Side-chain swaps in a minibinder against an ester cyclase

The target was an ester cyclase from Pseudomonadota.

Target sequence: MNKPNVIPYGHPGFLAAYGAVWSSGDGALLASYFSVDARYVESSYNHSYDGREQIARFSRFMHAFSRDVKIEYVSHCGDTKLFALEWVWSGIATGPIRIDGVIYPASNTRYEIPGVAVCRANEDGEITYHRDYYDLLTLMRQLGIAPSQVE

Starting minibinder: EEEESEEDREESKRLLKEMIEAANEYIKTGDELAFMELLALASRFLQLRSSNSEIKKKVKDVLIRVIEKADGDDGSVLEELIEAIDS

Structure prediction before any mutation:
């Protein structure tokens, strides 16, 4: 292959390809991994992004929020219609972030967050649902927002 | 006086173009992602410490347009960014 193509779950190279597309900031290529009505859920903030356009914009936000964004899928289990992925998300947070209604300024710190995605796919191998789970407190602490700041 | 690298000048223009797009989307739809993208792009612009008066004015104009739509604390954040550009 002369350029990245969509590789569905259950095929060799899915983890690397899916992580690379999220890491690339290529919203159009990312959107092609999803069905037209796919739902993406970022569960720590109860945000859902419906459809390819919103999912692509979420990827753009991730890359505006941070430099050196990396998403690595490190393990998986399930079948072609329902699967789970362990991941590591890292970057340098150069932009502000909203948490529970409050906007916090750019921390300019590196972060590295482990988490899990639960995904569903249709018969054509398009992802119809992707939901991330991770520890928000861990992210907040790495960004200098943790409630346990010095006493 | 002010000495910007060619890379920084091109990055400033790219950021401005993206900020305009995000601002227009927010004004049209109220989309939270577009708003936060705008803030992130503006923060990156500030980190370049641009000395280009024309680009700085255009960035401020974009933020001012968004303030007219934003509510409460979001407007205050935009005002802080504008003041930072002026400083």
């Amino acid at each position: 292959m002369n350029k990245p193509n969509v590789i569905p779950y259950g095929h060799p190279g899915f983890l690397a390809a899916y992580g690379a597309v999220w890491s690339s900031g290529d919203g159009a290529l990312l959107a092609s991994y999803f069905s037209v009505d796919a739902r993406y859920v970022e569960s720590s903030y109860n945000h859902s992004y419906d459809g390819r356009e919103q999912i692509a914009r979420f990827s753009r936000f991730m890359h505006a929020f941070s430099r050196d964004v990396k998403i690595e899928y490190v393990s998986h289990c399930g079948d072609t219609k329902l699967f789970a992925l362990e991941w590591v998300w890292s970057g340098i947070a150069t932009g502000p972030i909203r948490i529970d209604g409050v906007i916090y300024p750019a921390s300019n710190t590196r972060y590295e967050i482990p988490g899990v995605a639960v995904c569903r796919a249709n018969e054509d191998g398009e992802i119809t649902y992707h939901r991330d789970y991770y520890d928000l407190l861990t992210l907040m602490r790495q960004l200098g927002i943790a409630p346990s700041q010095v006493e | 006086e002010e000495e910007e690298s060619e890379e920084d000048r091109e990055e400033s223009k790219r950021l401005l173009k993206e900020m305009i797009e995000a601002a227009n989307e927010y004004i049209k739809t109220g989309d939270e992602l577009a708003f936060m993208e705008l803030l992130a792009l503006a923060s990156r612009f500030l980190q370049l410490r641009s000395s280009n008066s024309e680009i700085k004015k255009k960035v401020k104009d974009v933020l001012i347009r968004v303030i007219e739509k934003a509510d409460g604390d979001d407007g205050s954040v935009l005002e802080e960014l504008i003041e930072a550009i002026d400083s």

Every structure and binding outcome here was computed, and none was measured.

1. The first candidate made the swap M36→S in helix 2 of the starting design, the initial parent. M36 had nestled against the target's F61, P96, I97, R98 and I103. Predicted affinity was essentially unchanged, and the parent stayed. Serine kept only the F61 contact, while binder S43 gained packing on target P96, which may have offset part of the loss.

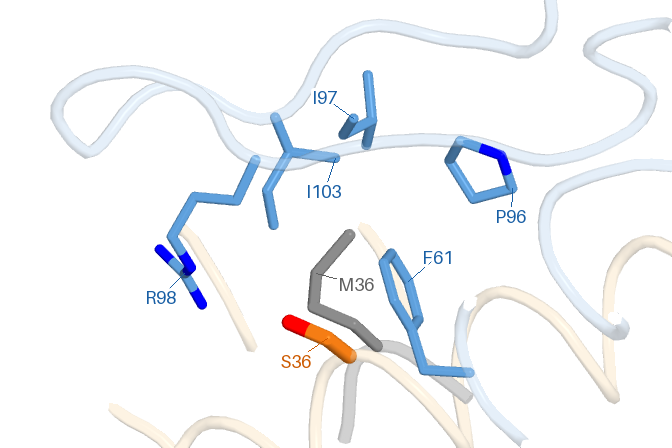
M36→S, with the old side chain in gray, the new one in orange and target residues F61, P96, I97, R98 and I103 in blue. Each close-up shows one of several predicted models, with close polar atoms joined by dashes; a bond that most other predictions lack is treated as absent in the text.

2. E21→D in helix 1 came with S53→P in helix 3. E21 had formed salt bridges with target R57 and R60, whereas S53 had no lasting target contact. The pair was computed to be neutral and was not kept. Aspartate retained both bridges, suggesting that a shorter acid could do the same job.

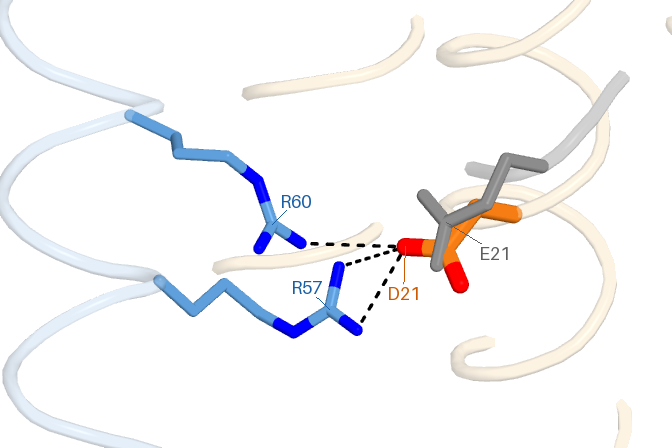
E21→D beside target R57 and R60.

3. F35→L and S43→G both fell in helix 2. F35 had grazed target R98 and I103, and S43 had brushed the target's T94, G95 and P96. The result was a large predicted loss. L35 still grazed R98, but G43 made no stable contact. Binder E21 lost its bridge to R57, and binder R44 and Q47 lost hydrogen bonds to the target backbone at S66 and T94, respectively. One or both swaps may have disturbed how the helix sat.

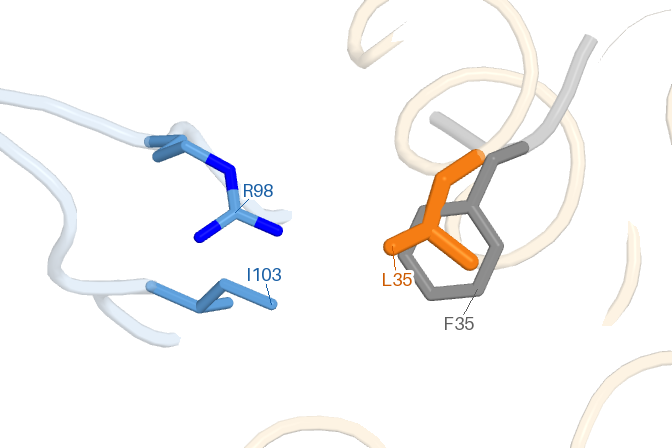
F35→L near target R98 and I103.

4. F35→P was paired with R44→E, again in helix 2. F35 had lightly touched target R98 and I103, while R44 had hydrogen-bonded to the target backbone at H63, A64 and S66. Predicted affinity was far lower. The binder could not be placed reliably, so any explanation rests on general chemistry: proline tends to break helices, and glutamate cannot replace arginine as a hydrogen-bond donor to backbone carbonyls.

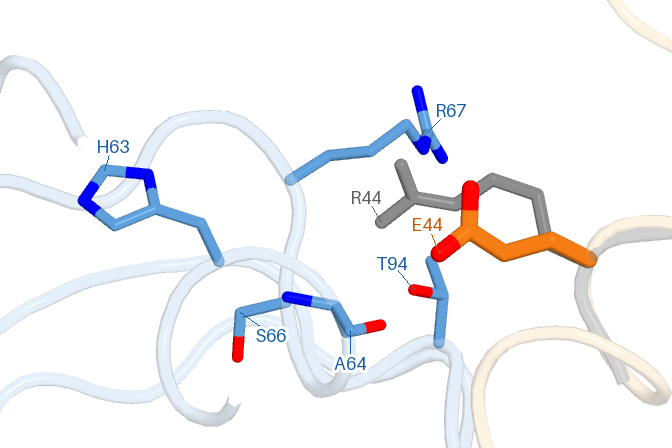
R44→E laid onto the parent's pose, with target H63, A64, S66, R67 and T94.

5. E21→D was tried alone, shortening the acid that had bridged to target R57 and R60. Predicted binding held about level, and the parent was retained. This time D21 bridged only to R57, so its link to R60 appeared dispensable.

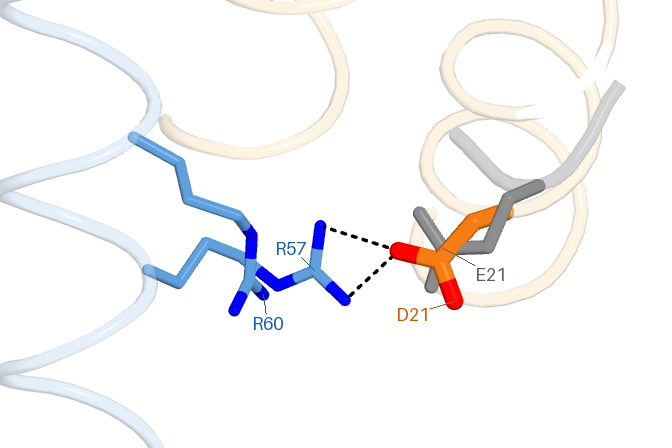
E21→D with the target arginines R57 and R60.

6. This candidate combined Q47→R in helix 2 with D74→E in helix 4. Q47 had hydrogen-bonded to target N108 and the backbone of T94, and D74 had formed a salt bridge with target R98. The combination was computed to be strongly unfavorable. E74 kept its bridge, but R47 lost the glutamine's hydrogen bonds and lay against T94, near the target's positive R67. Binder R44 also lost its bonds to H63 and S66, and binder E21 its bridge to R57. Charge repulsion was a plausible cause, though the swaps were not separated.

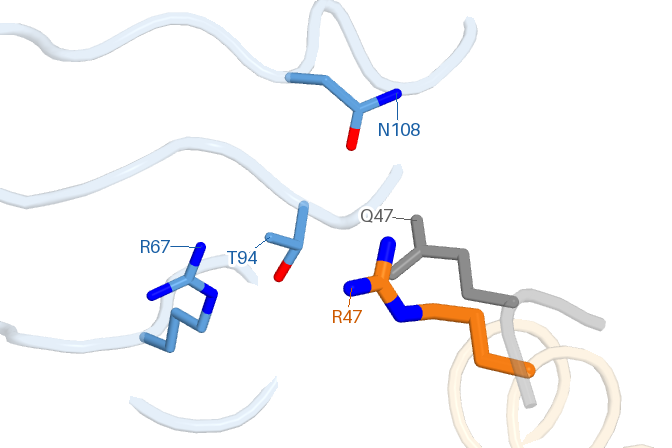
Q47→R among target R67, T94 and N108.

7. E21→R in helix 1 and E37→Q in helix 2 replaced acids that had each bridged to target R57 and R60. This candidate was a much poorer predicted binder. R21 lay against the like-charged R60, and Q37 rested on target F61. Binder D31 picked up a bridge to R57, but binder L33 lost contact with that arginine and binder Q47 lost its bond to T94. Removing negative charge opposite the arginines probably hurt.

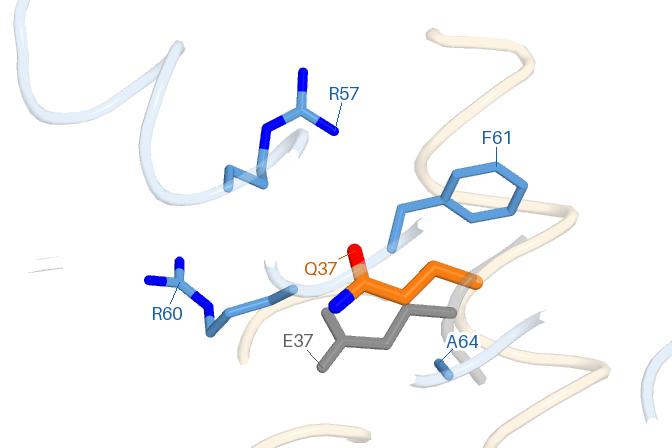
E37→Q facing target R57, R60, F61 and A64.

8. E21→L came with L39→N in helix 2. E21 had paired with target R57 and R60, and L39 had leaned on target P96 and I103. Together the swaps were predicted to diminish binding sharply. L21 had no lasting contact, and N39 kept only P96. Target R57 gained bridges from binder E25 and D31 but lost the one from E37. Giving up an acid near arginines, putting an amide on a nonpolar patch, or both could account for the drop.

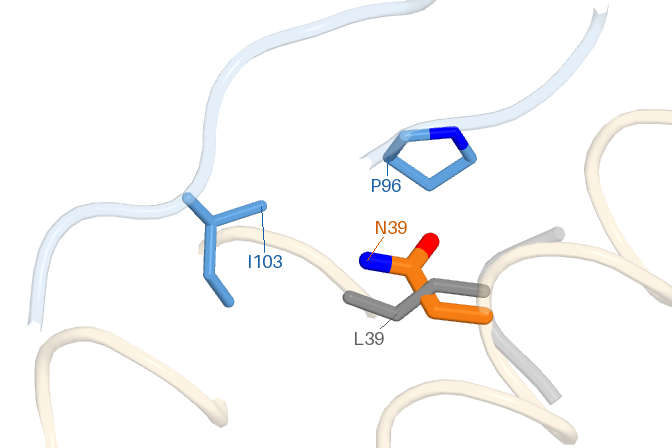
L39→N next to target P96 and I103.

9. E21→D was combined with D31→M, in the loop before helix 2. E21 had bridged to target R57 and R60, while D31 had only skimmed target Q54 and R57. The pair was predicted to boost binding, and this candidate became the parent. D21 bridged to R57, and M31 packed against Q54 and R57. Since E21→D alone had been neutral, the gain most likely came from methionine, whose long, flexible side chain can lie along the nonpolar stems of glutamine and arginine.

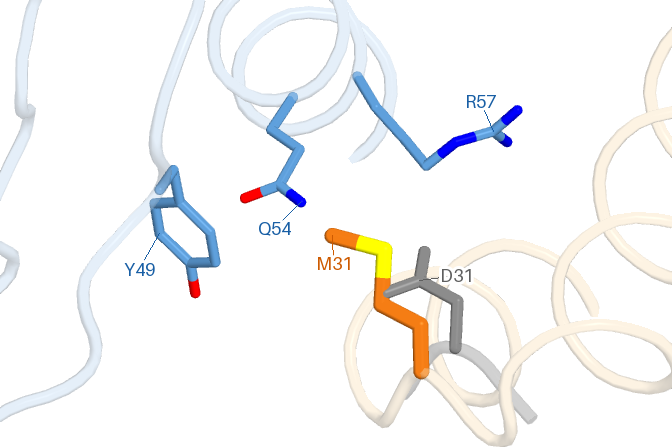
D31→M with target Y49, Q54 and R57.

10. The new parent received M19→R in helix 1 and E32→D in helix 2. M19 had no consistent target contact, whereas E32 had both packed against target R98 and formed a salt bridge with it. A large predicted loss followed. No dependable pose emerged, so contacts could not explain it. The shorter acid might have reached R98 poorly, or the arginine might have upset the binder's own fold.

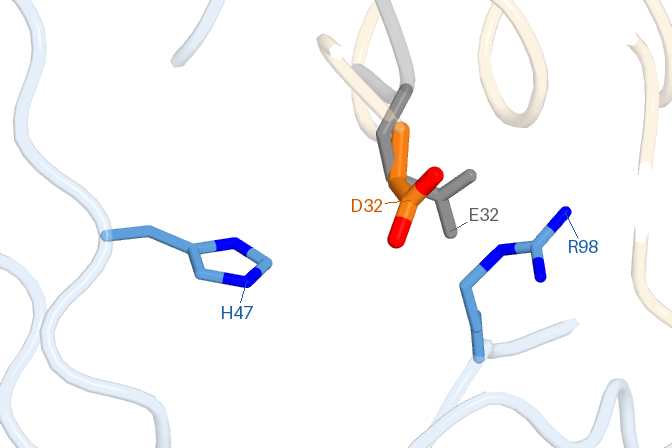
E32→D near target H47 and R98.

11. A40→G removed a helix 2 methyl group that had rested on target A64. Predicted affinity was higher, and the swap joined D21 and M31 in the parent. G40 only brushed target A64, G95 and P96, but binder E37 gained packing against R60 and A64. Although glycine usually costs helix stability, the smaller residue may have let this helix settle closer to the target.

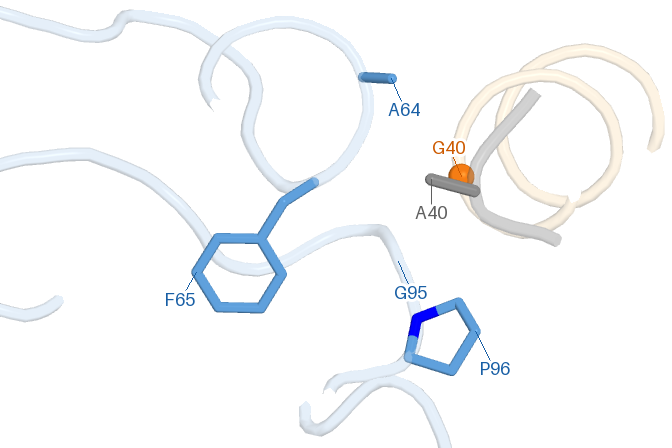
A40→G opposite target A64, F65, G95 and P96.

12. A84→G altered a helix 4 residue with no persistent target contact. It made no appreciable difference to predicted binding and was not carried forward. Glycine found no partner either, as expected for a position away from the interface.

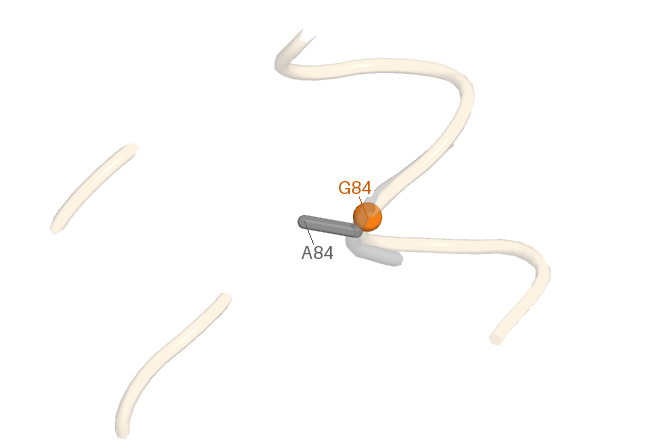
A84→G, with no target residue near enough to draw.

13. M36→E and L41→M were made together in helix 2. M36 had contacted target F61, P96, I97, R98 and I103, and L41 had sat against target A64. The pair was computed to be unfavorable. E36 kept F61 and R98 and formed a salt bridge with the latter, but lost the other contacts, while M41 scarcely reached A64. Binder E32 and E37 lost packing on R98 and A64, respectively. Because serine had been tolerated at 36, lost bulk seemed a weaker explanation than a charge in nonpolar surroundings or the change at 41.

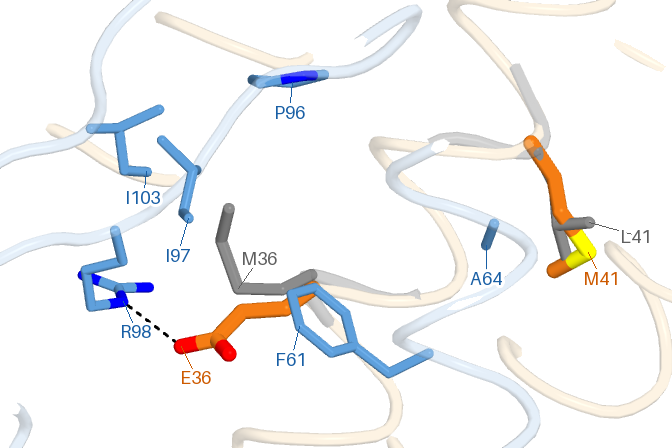
M36→E and L41→M with target F61, A64, P96, I97, R98 and I103.

14. K69→V changed a helix 3 residue that had no regular contact with the target. Predicted affinity stayed much the same, and so the parent stood. Valine did not engage the target either. Binder E25 gained a bridge to target R57 and binder M36 lost touch with target I103, shifts that were apparently minor or offsetting.

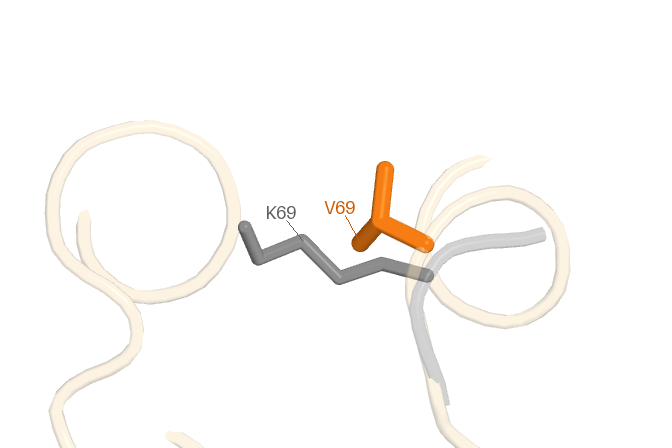
K69→V, with no target residue within drawing range.

15. L33→I accompanied M36→I in helix 2. L33 had fitted among target Y49, R57, F58 and F61, and M36 against F61, P96, I97, R98 and I103. The candidate was a poorer predicted binder. I33 lost F58, and I36 lost P96 and I97. Isoleucine branches right next to the backbone, so its shape may have suited one or both sites less well despite its similar hydrophobicity.

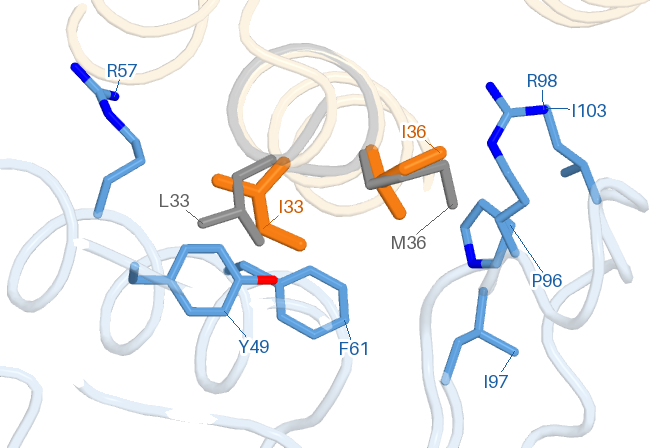
L33→I and M36→I with target Y49, R57, F61, P96, I97, R98 and I103.

16. L33→E and L41→Q made two helix 2 leucines polar. L33 had touched target Y49, R57, F58 and F61, and L41 had touched target A64. Predicted affinity was much lower. E33 hydrogen-bonded to target H47 and Y49 and still met F61, but lost R57 and F58. Q41 only grazed A64, and binder A34 gained contact with R57. The new hydrogen bonds probably could not repay the lost nonpolar packing and the cost of drawing an acid out of water.

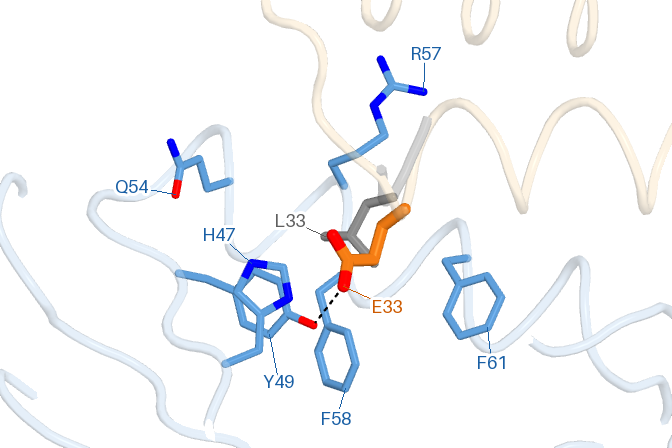
L33→E among target H47, Y49, Q54, R57, F58 and F61.

17. V66→A trimmed a helix 3 residue that had no sustained target contact. The swap was computed to be roughly neutral and was not adopted. Alanine likewise had no partner. Binder M36 lost contact with target I103, again suggesting that this contact mattered little.

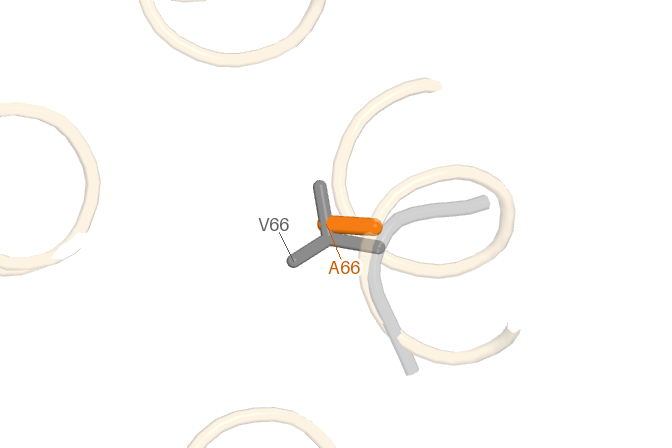
V66→A, with no target residue close enough to show.

18. L33→F, on its own, enlarged the helix 2 residue that had packed against target Y49, R57, F58 and F61. It was predicted to diminish binding, and the parent remained. F33 touched target Y49, Q54 and R57 but neither F58 nor F61. The rigid ring was probably too bulky to sit where leucine had.

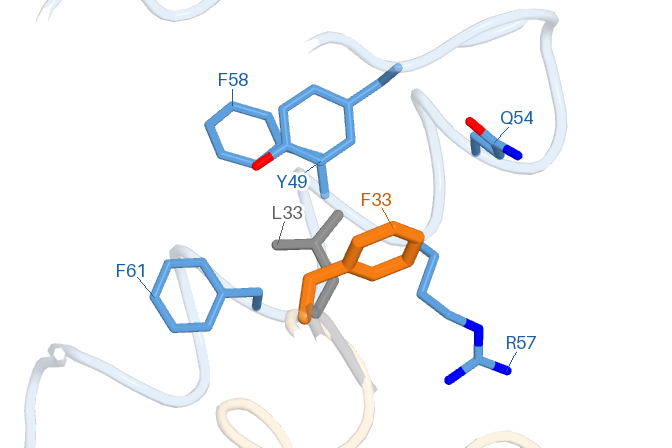
L33→F beside target Y49, Q54, R57, F58 and F61.

The best design overall was candidate 11, carrying E21→D, D31→M and A40→G. It was a better predicted binder than the start, and its interface was modelled with confidence.

Final sequence: EEEESEEDREESKRLLKEMIDAANEYIKTGMELAFMELLGLASRFLQLRSSNSEIKKKVKDVLIRVIEKADGDDGSVLEELIEAIDS

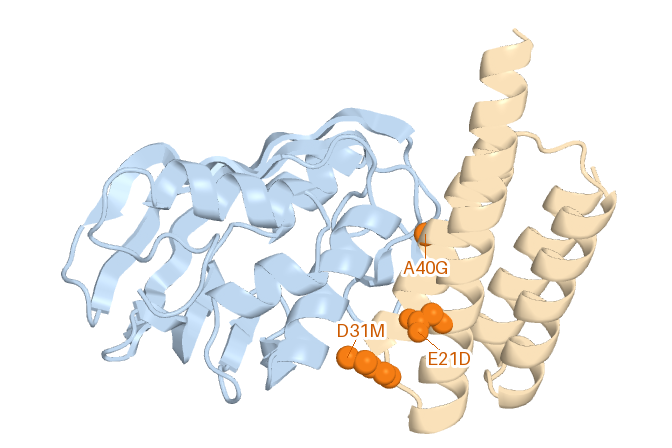
The whole final complex, with the target in pale blue, the binder in pale orange and the side chains that differ from the start as orange spheres.

The predictions favored a binder that presented helix 2 to the target with acids facing its arginines. Binder E37 paired with target R57 and R60, either aspartate or glutamate at binder position 21 paired with R57, and binder E32 and D74 paired with target R98. Farther along helix 2, R44 and Q47 hydrogen-bonded to the target backbone, with Q47 also reaching target N108. Apart from E21→D, these residues were changed only in paired swaps, so their individual importance remained an inference.

For packing, the predictions favored leucine at binder position 33 against target Y49, F58 and F61, methionine at 31 along target Q54 and R57, and glycine at 40 opposite target A64. Binder L39 and L41 added nonpolar contacts, as did M36, although serine was tolerated there. The clearest thing to avoid was a bulky ring at 33. With less certainty about each swap, the predictions also disfavored acids or isoleucines at 33 and 36, polar residues at 39 and 41, proline within helix 2, and new positive charges beside the target's arginines.